The target is a Cytophagales protein described as the ferredoxin subunit of a nitrite reductase or a ring-hydroxylating dioxygenase.

Target sequence: MNILKQINSAWPTRWAVVFLFLFLNCSPDQSDDPIPYQPFADIVMNLNLPENTGLRSTGGYRYIGGGIRGIILYNQGSNVFYAYERNCSFHPNDACATVNVDVSTLFMIDPCCNSQFNFSTGNPQGGAASRPLRKYRTTLLANTLTITDEIVDQ

Its binding site combines loops with parts of nearby strands, and faces the second and third helices of a 70-residue minibinder.

Starting binder: VHELYELSPEELEQKLHQKLIRFYFKYGKSETGQRIFEFAKEVYFEFRENPDNERVRRRAIIVIEILELL

Predicted structure:
Amino acid sequence: MNILKQINSAWPTRWAVVFLFLFLNCSPDQSDDPIPYQPFADIVMNLNLPENTGLRSTGGYRYIGGGIRGIILYNQGSNVFYAYERNCSFHPNDACATVNVDVSTLFMIDPCCNSQFNFSTGNPQGGAASRPLRKYRTTLLANTLTITDEIVDQ
Amino acid sequence: VHELYELSPEELEQKLHQKLIRFYFKYGKSETGQRIFEFAKEVYFEFRENPDNERVRRRAIIVIEILELL
Repeated sequence: MNILKQINSAWPTRWAVVFLFLFLNCSPDQSDDPIPYQPFADIVMNLNLPENTGLRSTGGYRYIGGGIRGIILYNQGSNVFYAYERNCSFHPNDACATVNVDVSTLFMIDPCCNSQFNFSTGNPQGGAASRPLRKYRTTLLANTLTITDEIVDQ
Repeated sequence: VHELYELSPEELEQKLHQKLIRFYFKYGKSETGQRIFEFAKEVYFEFRENPDNERVRRRAIIVIEILELL
């Protein structure tokens, strides 16, 4: 009784199964939906005001209005500031797709999808997201920080 | 250990940041874990503000080594 001969004759079927698994990776991923865009007027901030005290130290941050769902301003250090769009890059049209600063203050998180984003790069570091957060251009002149609607981390 | 002293400021920052996040998720719910985390976080931001200061850099390396044991 040669059951092994029947297993060997099914060998092409194994390759068909492997081939089918390769096609599963070609499915559209709705997480690739574009983050909505709306133009906004320049946001001009005086870093010497008391409301901006939290921005003066490296790693400091502030929530401000603007963009689609608001902006997280972050002090990267060395007079560099990042302005992150709060609209999550994973399923950006979902009602809950809004990014917060984690209570640890070390990263940003969408509590809806558990996507985690690095503050220094905007890149995902965990969870569902595969794309960075949108980042708007910032310019610092003396103590005046200006945020424009130009996207800079493409 | 000697490899840590060879790292650039950017590499050392990234390593300490990764260890902080890992520690926070593993131990951040306990009172002792929270106290260690807050100390380590203070060392991390001191390093980011003064990455060329040798004493600050040495403290950052020591914290990495401690967090690696946990």

The site includes the target loop from Asp102 to Phe107, along with Thr58, Gly59 and parts of the stretches from Tyr74 to Ser78 and Gln116 to Gln125. Every binder residue discussed here is numbered below 50, and every target residue above it. All structures and outcomes are computed predictions, with nothing measured in a lab.

Is Leu20→Pro, in helix 2, likely to hurt the interaction? The binder's leucine rests against target Leu106.

Prediction: Yes, severely. No reliable bound arrangement emerges. Proline lacks the backbone NH that a helix needs, so it probably distorts helix 2 as well as removing a nonpolar contact.

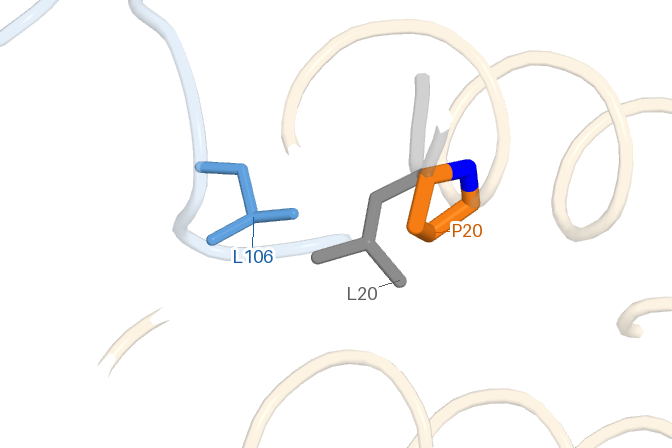
Leu20→Pro near target Leu106, with the old side chain in gray, the new one in orange and target residues in blue. In every panel, a dashed line is a polar contact in that particular model; the discussion ignores those that don't recur across predictions.

Is the His17→Asn variant going to bind worse? This helix 2 histidine hydrogen-bonds to the backbone of target Leu106.

Prediction: No, about equally. Asparagine loses that bond and only grazes Leu106, Asn118 and Gln125, suggesting that the bond is dispensable in this setting. The replacement is not kept.

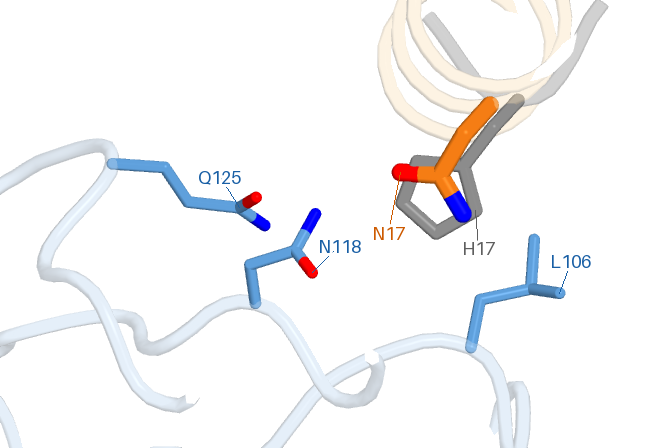
His17→Asn beside target Leu106, Asn118 and Gln125.

With Phe37→His, would the binder hold on more firmly? The phenylalanine, in helix 3, lies against target Ser104 and Leu106.

Prediction: No, less firmly. Histidine trades that packing for a hydrogen bond to the Ser104 backbone, while binder Lys41 loses its own bond there. Although binder Tyr24 gains contact with Val103, the more polar ring probably covers Leu106 less well.

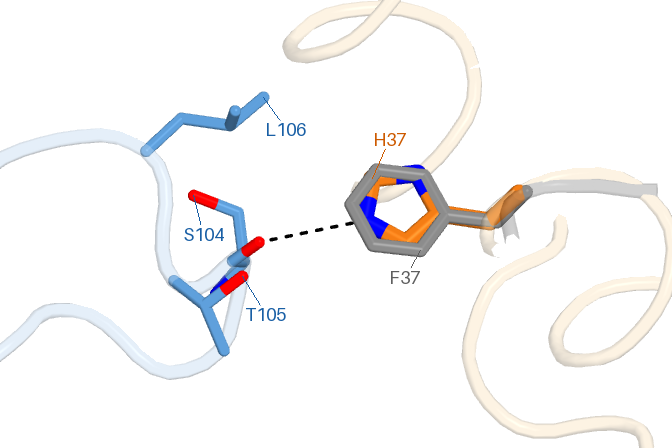
Phe37→His near target Ser104, Thr105 and Leu106, with the old binder laid onto the new pose.

Is Arg48→His likely to harm the interaction? From helix 3, the arginine touches target Thr58 and hydrogen-bonds to Tyr74 and the Gln76 backbone.

Prediction: No, it probably stays about the same. Histidine concentrates on Gln76, lying against it and bonding to its backbone and side chain. Gains and losses elsewhere in the interface appear to balance, and Arg48 stays.

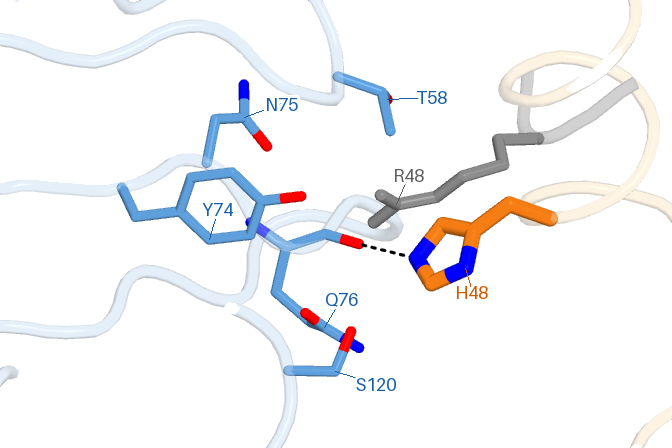
Arg48→His among target Thr58, Tyr74 and Gln76.

Will the Phe45→Trp variant bind worse? This helix 3 ring covers target Thr58, Gly59 and Leu106.

Prediction: No, about equally. Tryptophan covers the same residues, while binder Glu49 stops packing against Thr58. There seems to be room for a larger ring but no reward, and it is not adopted.

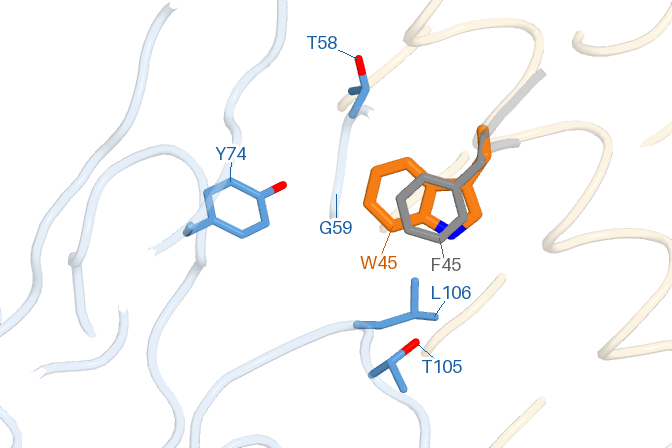
Phe45→Trp beside target Thr58, Gly59 and Leu106.

Would Arg48→Thr give a firmer hold? It replaces the arginine that reaches target Thr58, Tyr74 and Gln76.

Prediction: No, a far weaker one. The binder can no longer be placed with confidence. Since histidine is tolerated here, losing arginine is unlikely to be the whole cause; threonine may be too short, and its β-branched shape suits helices poorly.

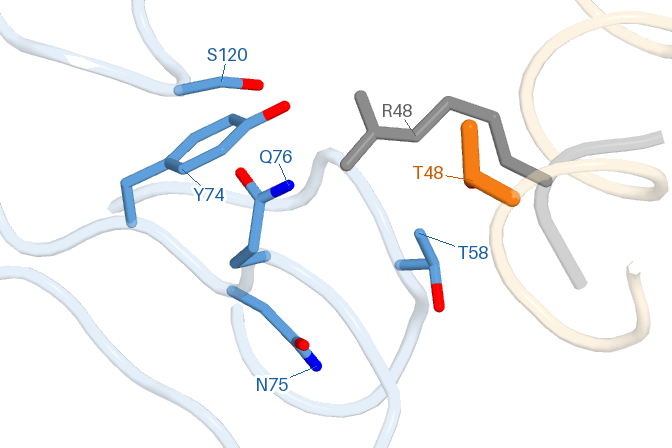
Arg48→Thr with target Thr58, Tyr74 and Gln76.

Is Tyr44→Phe likely to hurt the interaction? The tyrosine, in helix 3, leans on target Leu106.

Prediction: Yes, it likely does. The ring still meets Leu106, but binder Ile21 loses that contact, Arg48 shifts from Thr58 toward Gln76 and Ser120, and Glu49 loses its bond to the Thr58 backbone. The hydroxyl has no target partner of its own, so its effect may be indirect.

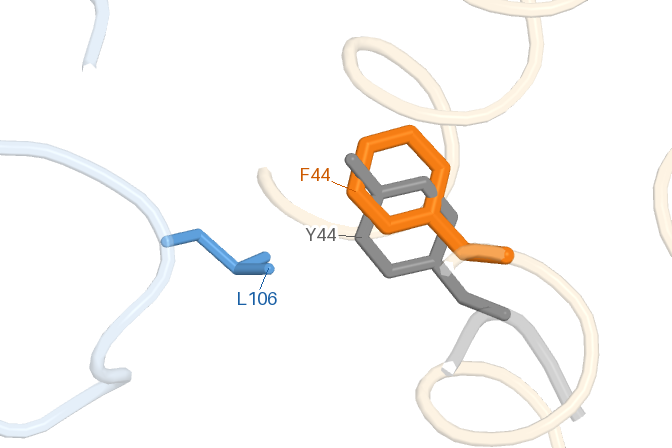
Tyr44→Phe next to target Leu106.

Is the Glu49→Leu variant going to bind worse? This helix 3 glutamate sits against target Thr58 and hydrogen-bonds to its backbone.

Prediction: Yes, worse. Leucine only brushes Thr58. Its side chain cannot accept a hydrogen bond, which plausibly accounts for the decline.

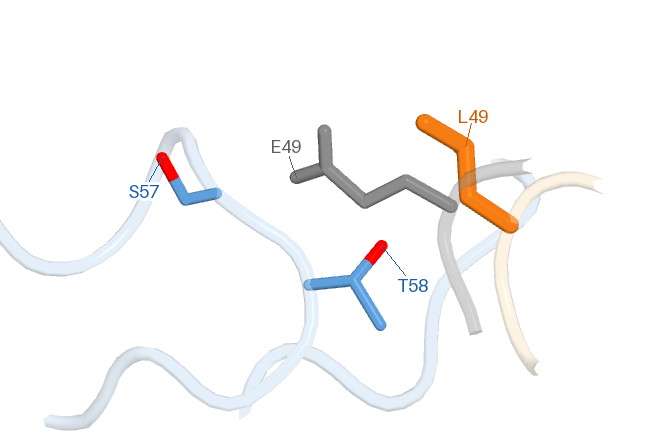
Glu49→Leu near target Ser57 and Thr58.

With Arg48→Leu, would the binder grip more firmly? Again, the arginine's contacts are target Thr58, Tyr74 and Gln76.

Prediction: Yes, more firmly. Leucine nestles against Thr58 and Gln76 without hydrogen bonds. Binder Glu13 gains a bond to Ser120, and the Glu49 backbone gains one to Ser78, though Glu49 releases the Thr58 backbone. Leucine reaches farther than threonine and favors helices, and may let the binder settle better than arginine or histidine does. This becomes the best design so far.

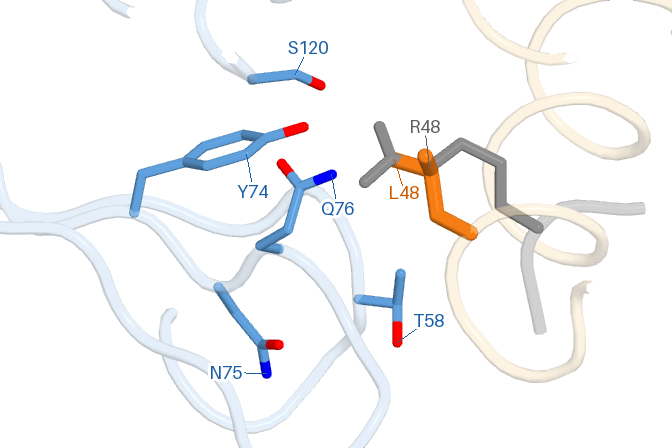
Arg48→Leu among target Thr58, Tyr74, Gln76 and Ser120.

Are Glu13→Thr, Phe45→Tyr and Glu49→Asn together likely to hurt? Glu13, in helix 2, bonds to target Ser120; Phe45 covers Thr58, Gly59 and Leu106; and Glu49 now bonds to Thr58 and Ser78.

Prediction: Yes, greatly. Thr13 scarcely reaches Ser120, Tyr45 exchanges Leu106 contact for a bond to Thr105, and Asn49 still engages Thr58 and Ser78. Losing the Ser120 bond or two negative charges could matter, but the effects cannot be separated.

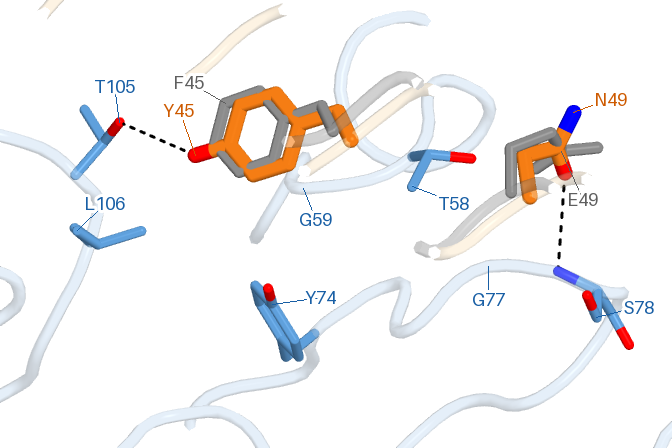
Phe45→Tyr and Glu49→Asn near target Thr58, Gly59, Ser78 and Thr105.

With Leu48 in place, will the His17→Asn variant bind worse? The histidine still bonds to the backbone of target Leu106.

Prediction: No, better. This time asparagine preserves that bond. Binder Glu13 adds a bond to Asn118 and packing against Ser120, while Tyr24 reaches Val103. The same replacement is neutral alongside Arg48, so the small amide seems to benefit from the fit that Leu48 allows. Asn17 is carried forward.

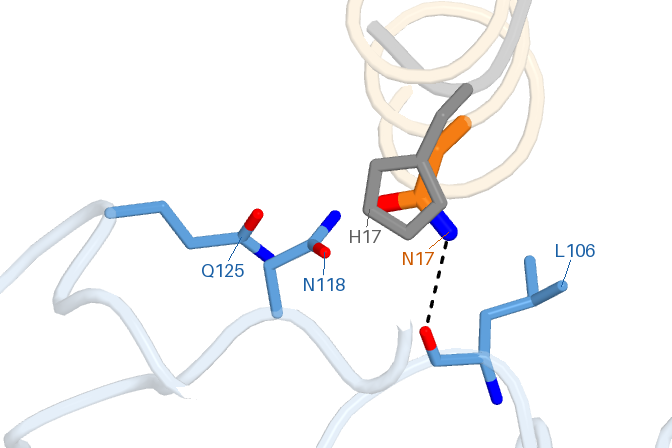
His17→Asn with target Leu106, Asn118 and Gln125.

Would Lys15→Val, Phe37→Leu and Phe45→Tyr together tighten the hold? Lys15, in helix 2, has no lasting target contact; Phe37 meets Ser104 and Leu106; and Phe45 now covers Thr58 and Gly59.

Prediction: Yes, the hold is firmer. Val15 makes no lasting contact either, Leu37 only skims Leu106, and Tyr45 retains Thr58 and Gly59. Binder Tyr24 and Tyr44 lose Val103 and Leu106, respectively. These contacts do not explain the gain, and no single replacement can take the credit. All three join the best design so far.

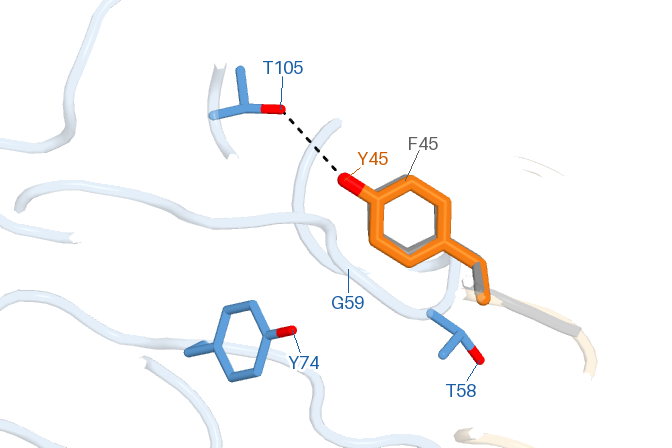
Phe45→Tyr beside target Thr58, Gly59, Tyr74 and Thr105.

Is combining Tyr24→Glu, Leu48→Glu and Glu49→Ser likely to hurt? Tyr24, in helix 2, rests on target Ser104 and Leu48 on Thr58, while Glu49 engages Thr58, Gly77 and Ser78.

Prediction: Yes, badly. No dependable complex emerges. Putting charge at two packing positions while shortening residue 49 may undermine both helices' contacts, though any one replacement could dominate.

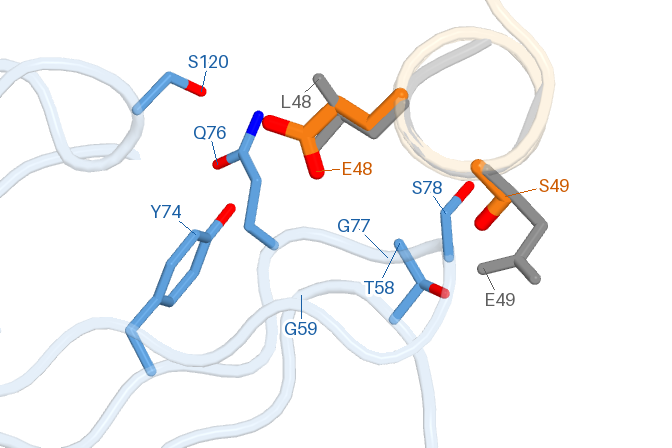
Glu49→Ser and Leu48→Glu near target Thr58, Gln76 and Ser78, with the variant laid onto the earlier design's pose.

Is the Phe39→Ala variant going to bind worse? This helix 3 residue makes no consistent contact with the target.

Prediction: No, about equally. Alanine makes none either, so the position probably contributes little to the interface. Phe39 is retained.

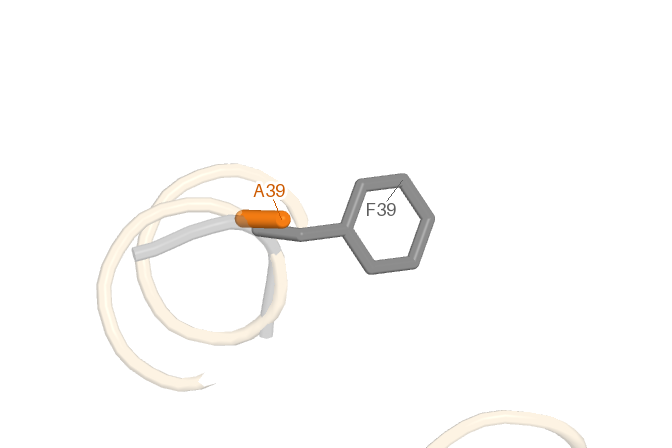
Phe39→Ala, with no target residue close enough to draw.

With Ile21→Thr, would the binder hold on more firmly? This helix 2 isoleucine lies against both Leu106 and Phe107 of the target.

Prediction: No, far less firmly. Threonine keeps only Phe107. Binder Tyr24 gains a bond to Asp102, and Glu13 loses its packing against Ser120. A smaller, polar side chain probably leaves the target's hydrophobic pair poorly covered.

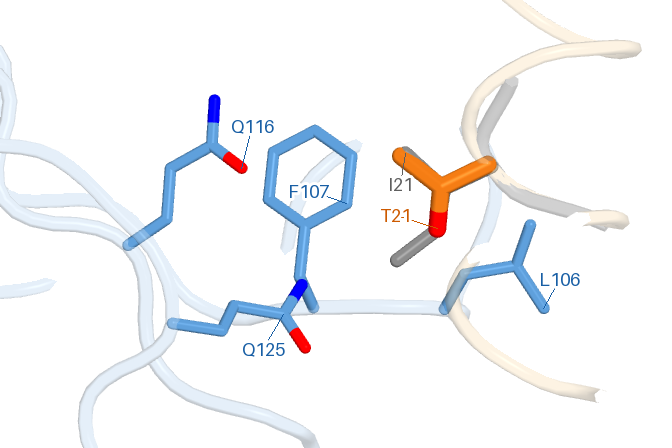
Ile21→Thr facing target Leu106 and Phe107.

Are Glu13→Asn, Asn17→Phe and Leu48→Tyr together likely to harm the interaction? Glu13 bonds to target Asn118 and Ser120, Asn17 bonds to Gln125 and the Leu106 backbone, and Leu48 touches Thr58.

Prediction: Yes, by a wide margin. Asn13 loses steady contact, Phe17 lies against Leu106 and Asn118 without hydrogen bonds, and Tyr48 moves to Gln76, Gly77 and Ser78. The added aromatic packing apparently cannot make up for the lost polar network, although the blame cannot be divided.

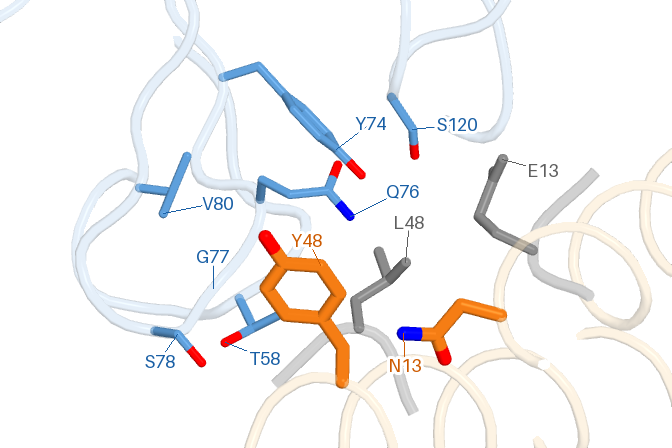
Leu48→Tyr and Glu13→Asn with target Thr58, Gln76, Gly77, Ser78 and Ser120.

Will the Ile21→Lys variant bind worse? The isoleucine spans target Leu106 and Phe107.

Prediction: Yes, worse. Lysine loses Leu106 but lies along Phe107 and Gln125, hydrogen-bonding to Gln116 and Gln125. Its long carbon chain and new bonds may explain why it costs less than threonine.

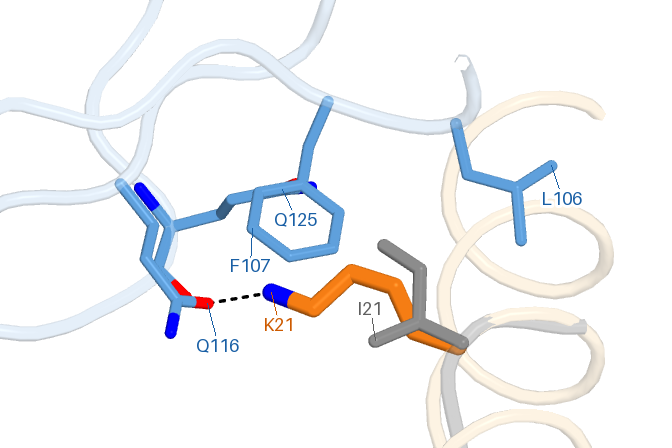
Ile21→Lys among target Leu106, Phe107, Gln116 and Gln125.

The best design overall carries Lys15→Val, His17→Asn, Phe37→Leu, Phe45→Tyr and Arg48→Leu. It is predicted to bind far better than the starting binder, and its interface is modelled with confidence.

Final binder: VHELYELSPEELEQVLNQKLIRFYFKYGKSETGQRILEFAKEVYYEFLENPDNERVRRRAIIVIEILELL

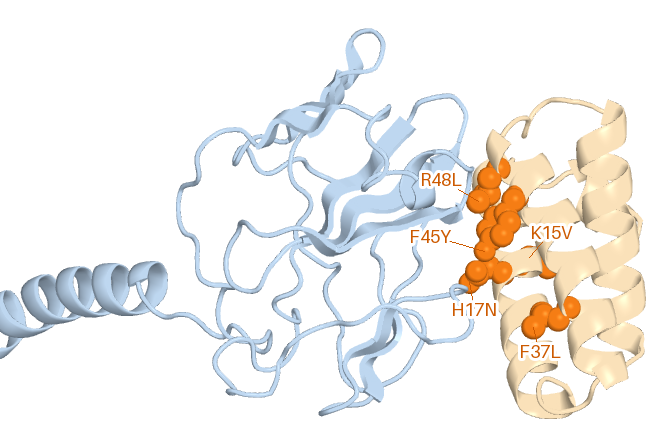
The final complex, with the target pale blue, the binder pale orange and side chains that differ from the start as orange spheres.

The predictions favor a binder that covers target Leu106 and Phe107 with nonpolar side chains, here Leu20, Ile21 and Phe25. Beside them, binder Tyr24 rests on Ser104, and Lys41 bonds to Thr105 and the Ser104 backbone. Near target Thr58 and Gly59, they favor an aromatic ring at binder position 45 and leucine at 48, with tyrosine preferred over phenylalanine at 44.

Around this packing, the favored side chains are polar: binder Glu13 reaches target Asn118 and Ser120, Asn17 bonds to the Leu106 backbone and joins Gln18 at Gln125, and Glu49 engages Thr58 and Ser78. The predictions argue against proline within helix 2, threonine or lysine at 21, histidine at 37, threonine at 48 and leucine at 49. They also discourage replacing several of the polar contacts at once, and suggest that a new hydrogen bond is poor compensation for uncovering Leu106.